The target was the Mlr2375 protein from the Rhizobium/Agrobacterium group.

Target sequence: MEQRAVDQLKTIARINRSYPDFQMSSSERLERWAEILELNPDRSLSTFRETEYQPDEIRAAMRGDGTAIAVAFGDPVLRAAGMRDDTYGEARRFFELSDRQIHKLVCFCHFGAHVSASTVAHQVRSIATRRSSGPLAYLASFFRR

Starting binder: SYYLDVDKMSPEEIDKRVNWYAYAVLNENKELLAKFLFSKIKDEKALEKFLDILLKIFEENPDKFGAGGKDSEAFLKMAKERLREIIEKILKQ

The two are predicted to dock like this:
């Protein structure tokens, strides 16, 4: 009995690790986040308070209930891509965001207590667009200087 | 307008979205998948029934999977075929 349950769990873990066809780039993760925010563009989202005053470990553990981060974690596609929870730190890791980028997306000092989903989606798409630039776009910008 | 309008998407974009949704359905239903993989009968008829169960979960939860309940019949057919491919690959391991 217990051995069959262990074998099923091992198979599930292999499903998570051995699907070589399921890859989602950081720009695709951001694109998806913007898309699910846009499903309810007028939705009022909470913001994170006092993030700049917290030690790194405390800030990373801050829960995102009601925020745009919780919207991302609510998405089965982003969970399948490896988003583990709705914390500030996980969103930073999973979306590969700088401190400045995540701060501007979700924090009280920019929006006050609430922000619309469409406002966050617009900023998320701006980041995604810059990441999807290829080496040719970089080279072209270099030669135009 | 519709979140997923297949008529306005390139074949590459459609394939990417089909892949995302197929893996999301499987990731959200790992216990069901495990029960199927360990069942005694895994012939083509049993697989077809299992795929229909997975697609029904997808159709009943369009907001969860980002389809908005507005997917075309063509997208659902492609999603079923992608789920079949993934499960058949697992069965051959």

All structures and outcomes below were computed, not measured, with each effect judged at the predicted binding interface.

## Candidate 1: position 19

With p.Asn19Phe, computed binding went down sharply. The binder's Asn19, in helix 1, had only grazed the target's Asp21 and Phe22, whereas the new ring packed against Phe22. That added contact did not explain the loss, although a bulky ring may have been hard to accommodate beside this target loop.

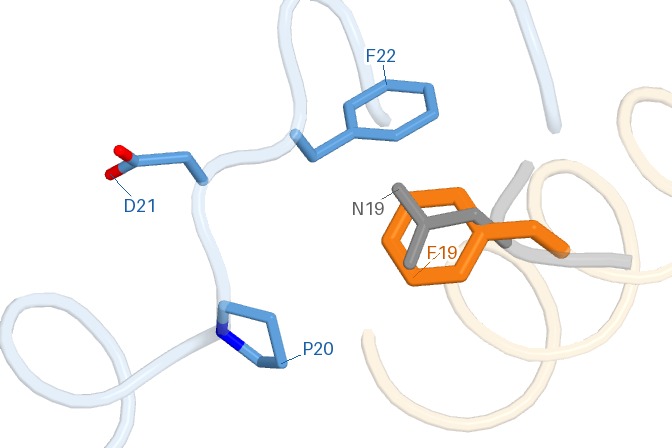
The p.Asn19Phe site, with the old side chain in gray, the new one in orange and target Pro20, Asp21 and Phe22 in blue. These views use one predicted model apiece and draw its polar contacts as dashes; only those that persist from model to model count as bonds in the text.

## Candidate 2: position 17

The p.Arg17Glu candidate came out far behind in the prediction. In helix 1, Arg17 had formed a salt bridge with target Glu35 while lying near the like-charged Arg32. Glutamate reversed the arrangement, pairing with Arg32 but sitting close to Glu35. The binder shifted, and its Tyr21 lost a hydrogen bond to target Arg32 and contact with Val77. Among these mixed charges, pairing with Glu35 seemed to support the better pose.

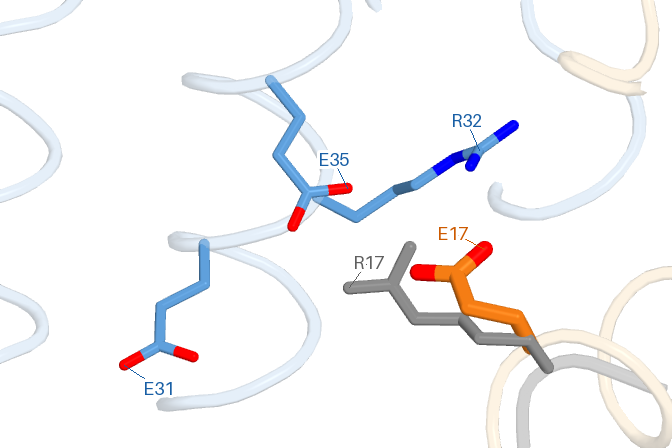
The p.Arg17Glu substitution beside target Glu31, Arg32 and Glu35.

## Candidate 3: position 27

The binder carrying p.Asn27Ile was predicted to bind worse. Asn27, in helix 1, had rested on target Ala80, and isoleucine also reached Ile15, Asn16 and Phe22. However, the binder moved: its Tyr21 lost the hydrogen bond to target Arg32 and packing on Val77, and its Ala24 left target Pro76. The extra hydrophobic contact apparently did not repay the disruption along the helix.

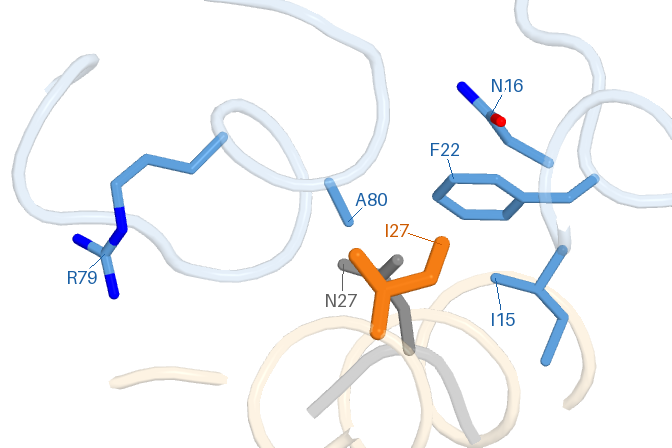
The p.Asn27Ile substitution with target Ile15, Asn16, Phe22, Arg79 and Ala80.

## Candidate 4: position 86

Computed binding was essentially unchanged by p.Ile86Leu. Ile86, in helix 4, had no consistent target contact, and its isomer leucine only brushed target Tyr19. Binder helix 2 traded some contacts, with Leu33 moving from target Ile15 to Ile12, to no net effect.

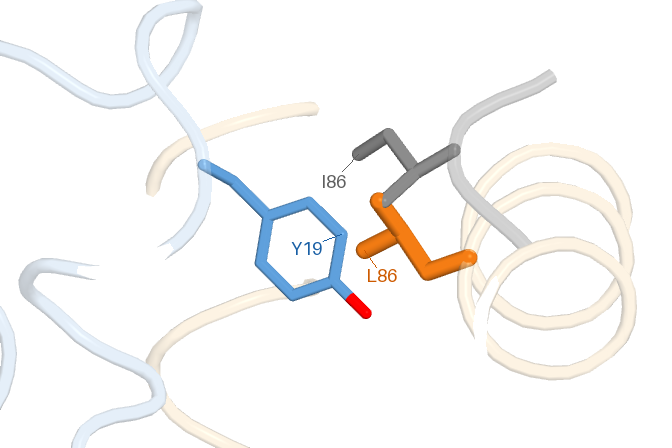
The p.Ile86Leu substitution near target Tyr19.

## Candidate 5: position 26

After p.Leu26Thr, the binder was predicted to bind far worse. Leu26, in helix 1, had packed against target Tyr19, but the threonine variant could not be placed reliably on the target, so its contacts were unknown. Threonine is shorter, more polar and less suited to helices, and may have weakened either that packing or the helix itself.

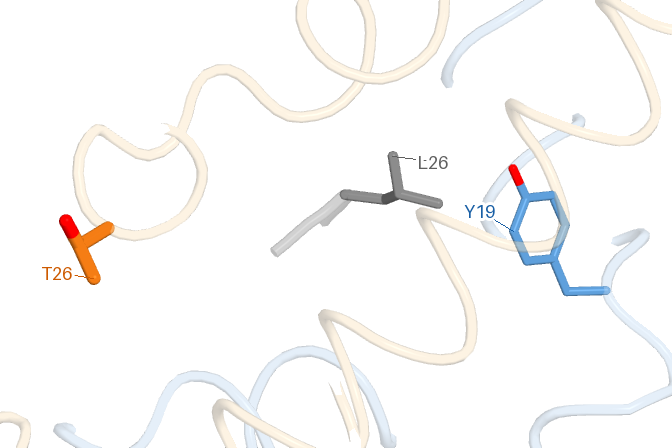
The p.Leu26Thr variant overlaid on the earlier design's pose, with target Tyr19.

## Candidate 6: position 79

The p.Ala79Leu candidate came out ahead in the prediction and became the working design. Neither residue at this helix 4 position made steady contact with the target, so the contacts did not explain the gain. The larger hydrophobic side chain may have improved packing within the binder.

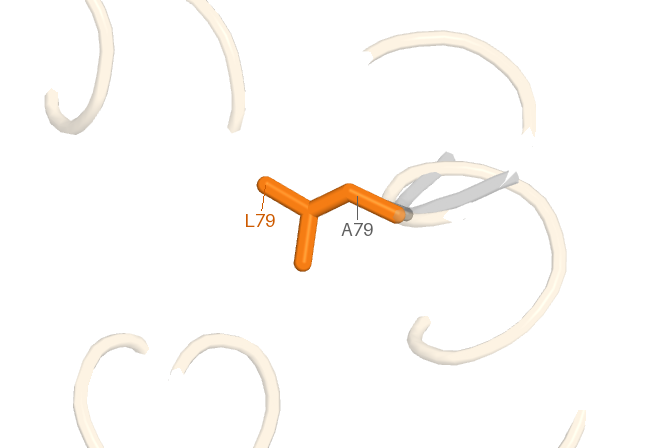
The p.Ala79Leu substitution, with no target residue close enough to draw.

## Candidate 7: position 37

Introducing p.Leu37Ala left computed binding level with the working design. Leu37, in helix 2, had packed on target Thr11 and Ile15, while alanine just reached Ile12. Elsewhere, binder Lys16 and Arg17 lost salt bridges to target Glu31, and binder Ile90 gained contact with target Tyr19. The leucine's packing appeared dispensable.

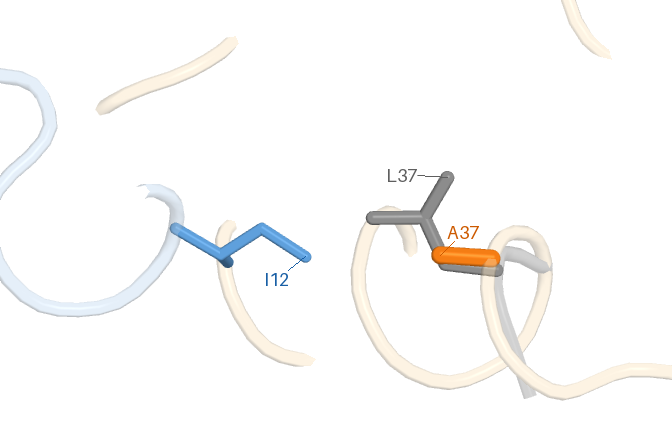
The p.Leu37Ala substitution near target Ile12, with the old binder overlaid on the new pose.

## Candidate 8: position 62

Computed binding went up with p.Pro62Leu, which joined p.Ala79Leu in the working design. This helix 3 position had no steady target contact before or after. Binder Arg17 lost its salt bridge to target Glu31 and lay nearer Arg32, which did not account for an improvement. Proline cannot donate a backbone hydrogen bond, so replacing it may have steadied the helix.

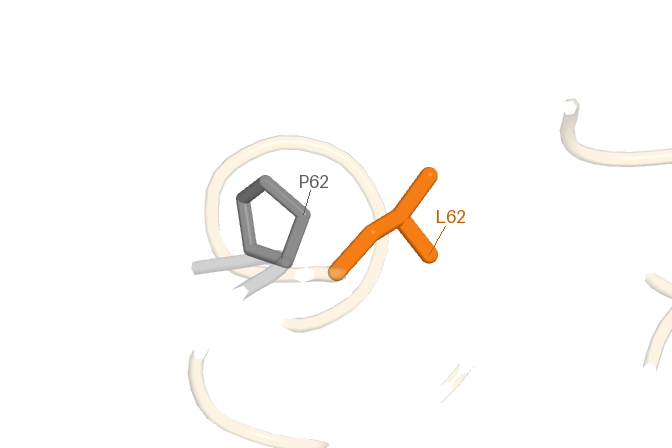
The p.Pro62Leu substitution, too far from the target for any of its residues to be drawn.

## Candidate 9: position 65

With p.Phe65His, the design fell behind in the prediction. Phe65, in helix 3, had packed on target Pro76 and hydrogen-bonded to Arg32 through the backbone. Histidine kept neither interaction and made only glancing contact with target Leu39. The pose shifted, costing the contacts of binder Leu26 with target Tyr19 and binder Lys30 with target Asn16. The smaller, more polar ring seemed unable to hold the binder in place.

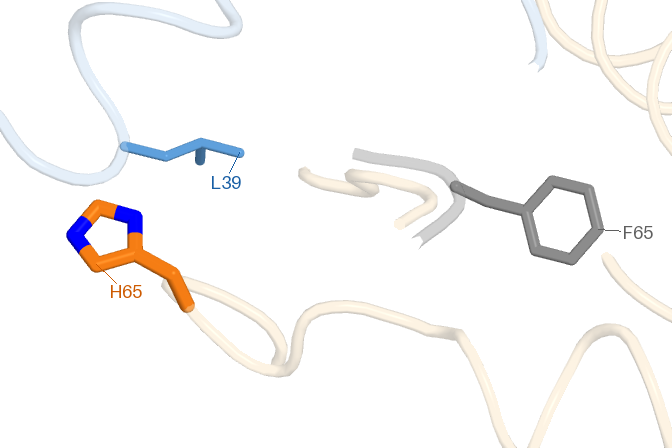
The p.Phe65His substitution near target Leu39, with the old binder overlaid on the new pose.

## Candidate 10: position 19

The p.Asn19Ser candidate was predicted to bind about as well as the working design. Like asparagine, serine only skimmed target Phe22. Together with the phenylalanine result, this suggested that the site accepted small polar side chains but not a large aromatic one.

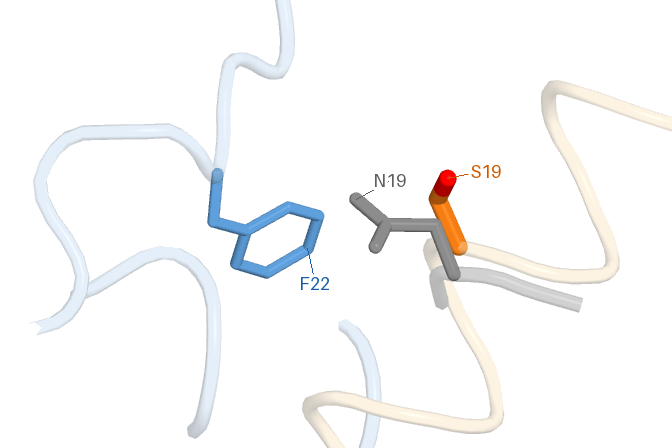
The p.Asn19Ser substitution beside target Phe22.

## Candidate 11: position 28

Little changed in computed binding with p.Glu28Trp. The binder's Glu28, in helix 1, had packed on target Pro76 and formed a salt bridge with Arg79. Tryptophan kept only the packing, while binder Arg17 regained its salt bridge to target Glu31. The Arg79 pairing may have contributed little, or its loss may have been offset.

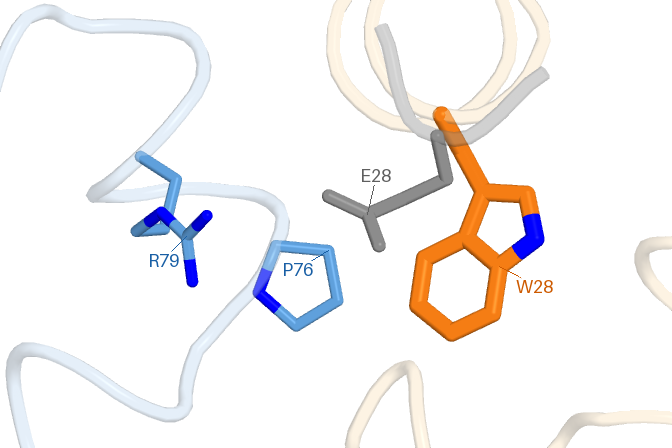
The p.Glu28Trp substitution with target Pro76 and Arg79.

## Candidate 12: position 68

The p.Gly68Lys candidate came out even in the prediction. Gly68, in a binder loop, had lightly touched target Leu39, and lysine found no steady partner. Binder Arg17 again paired with target Glu31 and moved away from Arg32, without an evident benefit. The lysine probably lay outside the interface.

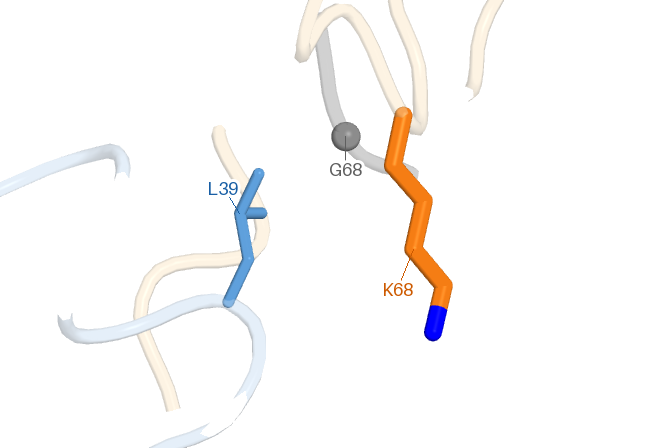
The p.Gly68Lys substitution near target Leu39.

## Candidate 13: position 37

Computed binding held steady with p.Leu37Trp. Tryptophan packed on target Ile12 in place of leucine's Thr11 and Ile15, while binder Ile90 picked up Ile15 and binder Phe38 lost target Asp7. Since alanine had also been tolerated, side-chain size appeared to matter little at this part of helix 2.

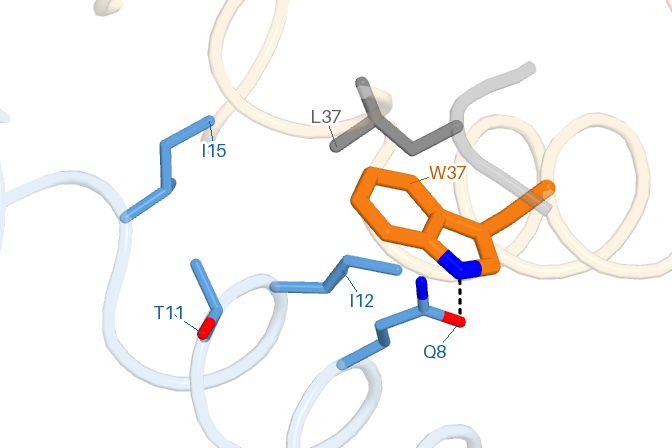
The p.Leu37Trp substitution with target Gln8, Thr11, Ile12 and Ile15.

## Candidate 14: position 20

For p.Trp20Phe, computed binding dropped steeply. Trp20, in helix 1, had packed against target Phe22, Met24, Glu28, Arg32 and Val77. Phenylalanine kept the hydrophobic partners but no longer reached Glu28 or Arg32. The binder shifted, its Tyr3 leaving target Leu39 and its Leu26 leaving target Tyr19. Tryptophan's broad indole ring probably anchored the pose by spanning both the hydrophobic patch and its charged rim.

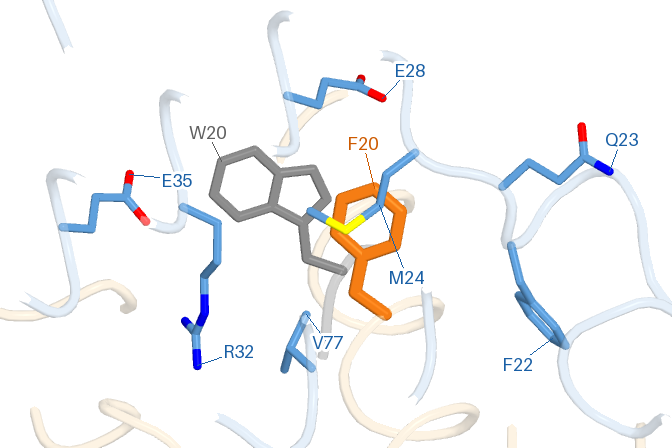
The p.Trp20Phe substitution among target Phe22, Met24, Glu28, Arg32 and Val77.

## Candidate 15: position 21

With p.Tyr21Phe, the binder was predicted to bind much as before. Removing the hydroxyl from this helix 1 residue removed its hydrogen bond to target Arg32, but the ring still packed on Arg32 and Val77. The hydrogen bond thus seemed to add little, and its loss alone was unlikely to explain candidates 2 and 3.

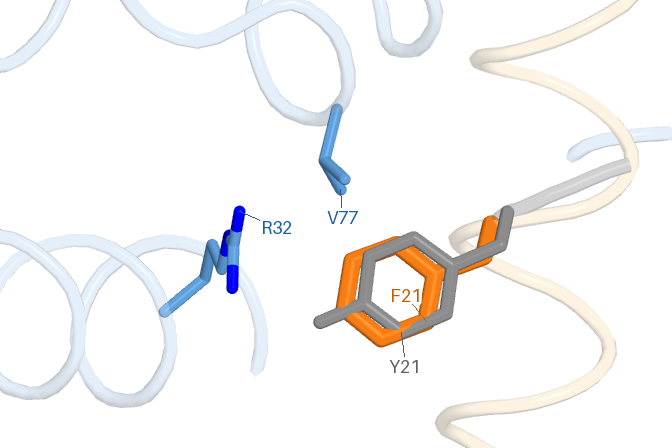
The p.Tyr21Phe substitution with target Arg32 and Val77.

## Candidate 16: position 65

The p.Phe65Met candidate was predicted to bind worse than the working design. Methionine packed on target Leu39, giving up phenylalanine's Pro76 contact and backbone hydrogen bond to Arg32. The pose shifted, and binder Trp20 also lost target Arg32. As both polar histidine and hydrophobic methionine fell behind, the site probably depended on phenylalanine's combination of shape and nonpolar surface.

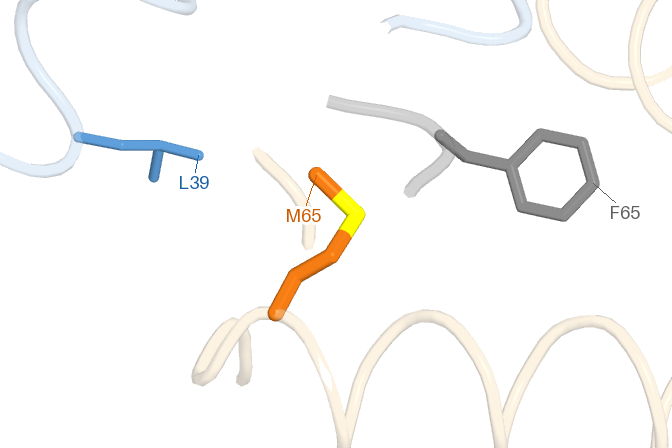
The p.Phe65Met substitution near target Leu39, with the old binder overlaid on the new pose.

## Candidate 17: position 59

There was no appreciable change in computed binding with p.Glu59Lys. Neither side chain at this helix 3 position engaged the target steadily. Unlike at position 17, the reversed charge apparently had no pairing with the target to disturb.

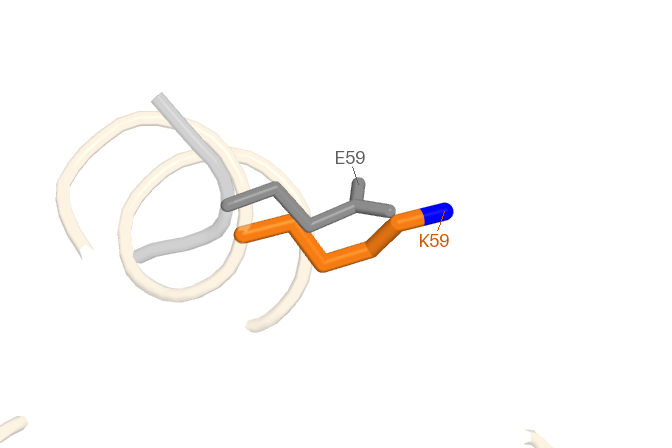
The p.Glu59Lys substitution, with no target residue near enough to draw.

## Candidate 18: position 90

The p.Ile90Gly candidate was on a par with the working design in the prediction. Ile90, in helix 4, had made a backbone hydrogen bond with target Arg14, whereas glycine only brushed Gln8 and Ile12. The binder shifted, losing its Tyr23 and Leu26 contacts with target Tyr19 while helix 2 gained packing on target Gln8, Leu9 and Ile12. These changes may have balanced out.

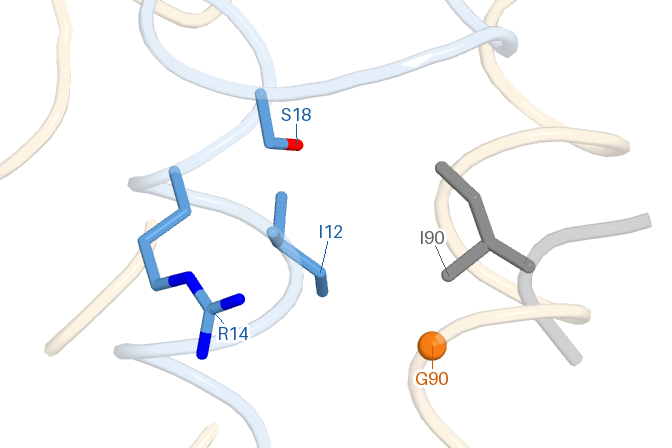
The p.Ile90Gly substitution with target Ile12, Arg14 and Ser18.

## Final design

The best design overall was candidate 8, p.Pro62Leu/p.Ala79Leu, which was predicted to bind better than the starting binder and had a confidently modelled interface.

Final sequence: SYYLDVDKMSPEEIDKRVNWYAYAVLNENKELLAKFLFSKIKDEKALEKFLDILLKIFEENLDKFGAGGKDSEAFLKMLKERLREIIEKILKQ

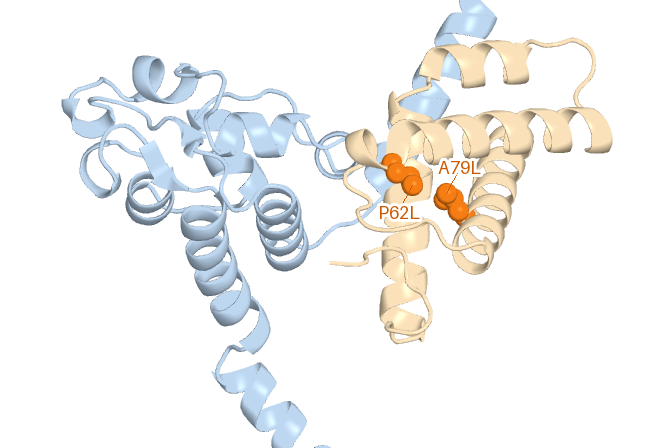
The whole final complex, with the target in pale blue, the binder in pale orange and the p.Pro62Leu/p.Ala79Leu side chains as orange spheres.

## What the predictions favored

The predictions favored an interface built around binder helix 1. It needed tryptophan at position 20, spanning target Phe22, Met24, Val77, Glu28 and Arg32, and preferred leucine to threonine at 26, against target Tyr19. Arginine at 17, paired with target Glu35, did far better than glutamate. From helix 3, phenylalanine at 65 suited target Pro76 better than histidine or methionine did.

Either tyrosine or phenylalanine served at binder position 21, against target Arg32 and Val77, and positions 28, 37, 59, 68, 86 and 90 tolerated the substitutions tried. The substitutions to avoid included phenylalanine at 19, where small polar residues sufficed, and isoleucine for asparagine at 27. Both added hydrophobic contact yet lowered computed binding.

Both predicted gains came from leucines without steady target contact, at binder positions 62 and 79. The predictions therefore favored keeping the central side chains intact and refining the helices behind them, possibly because a steadier scaffold presented those side chains better.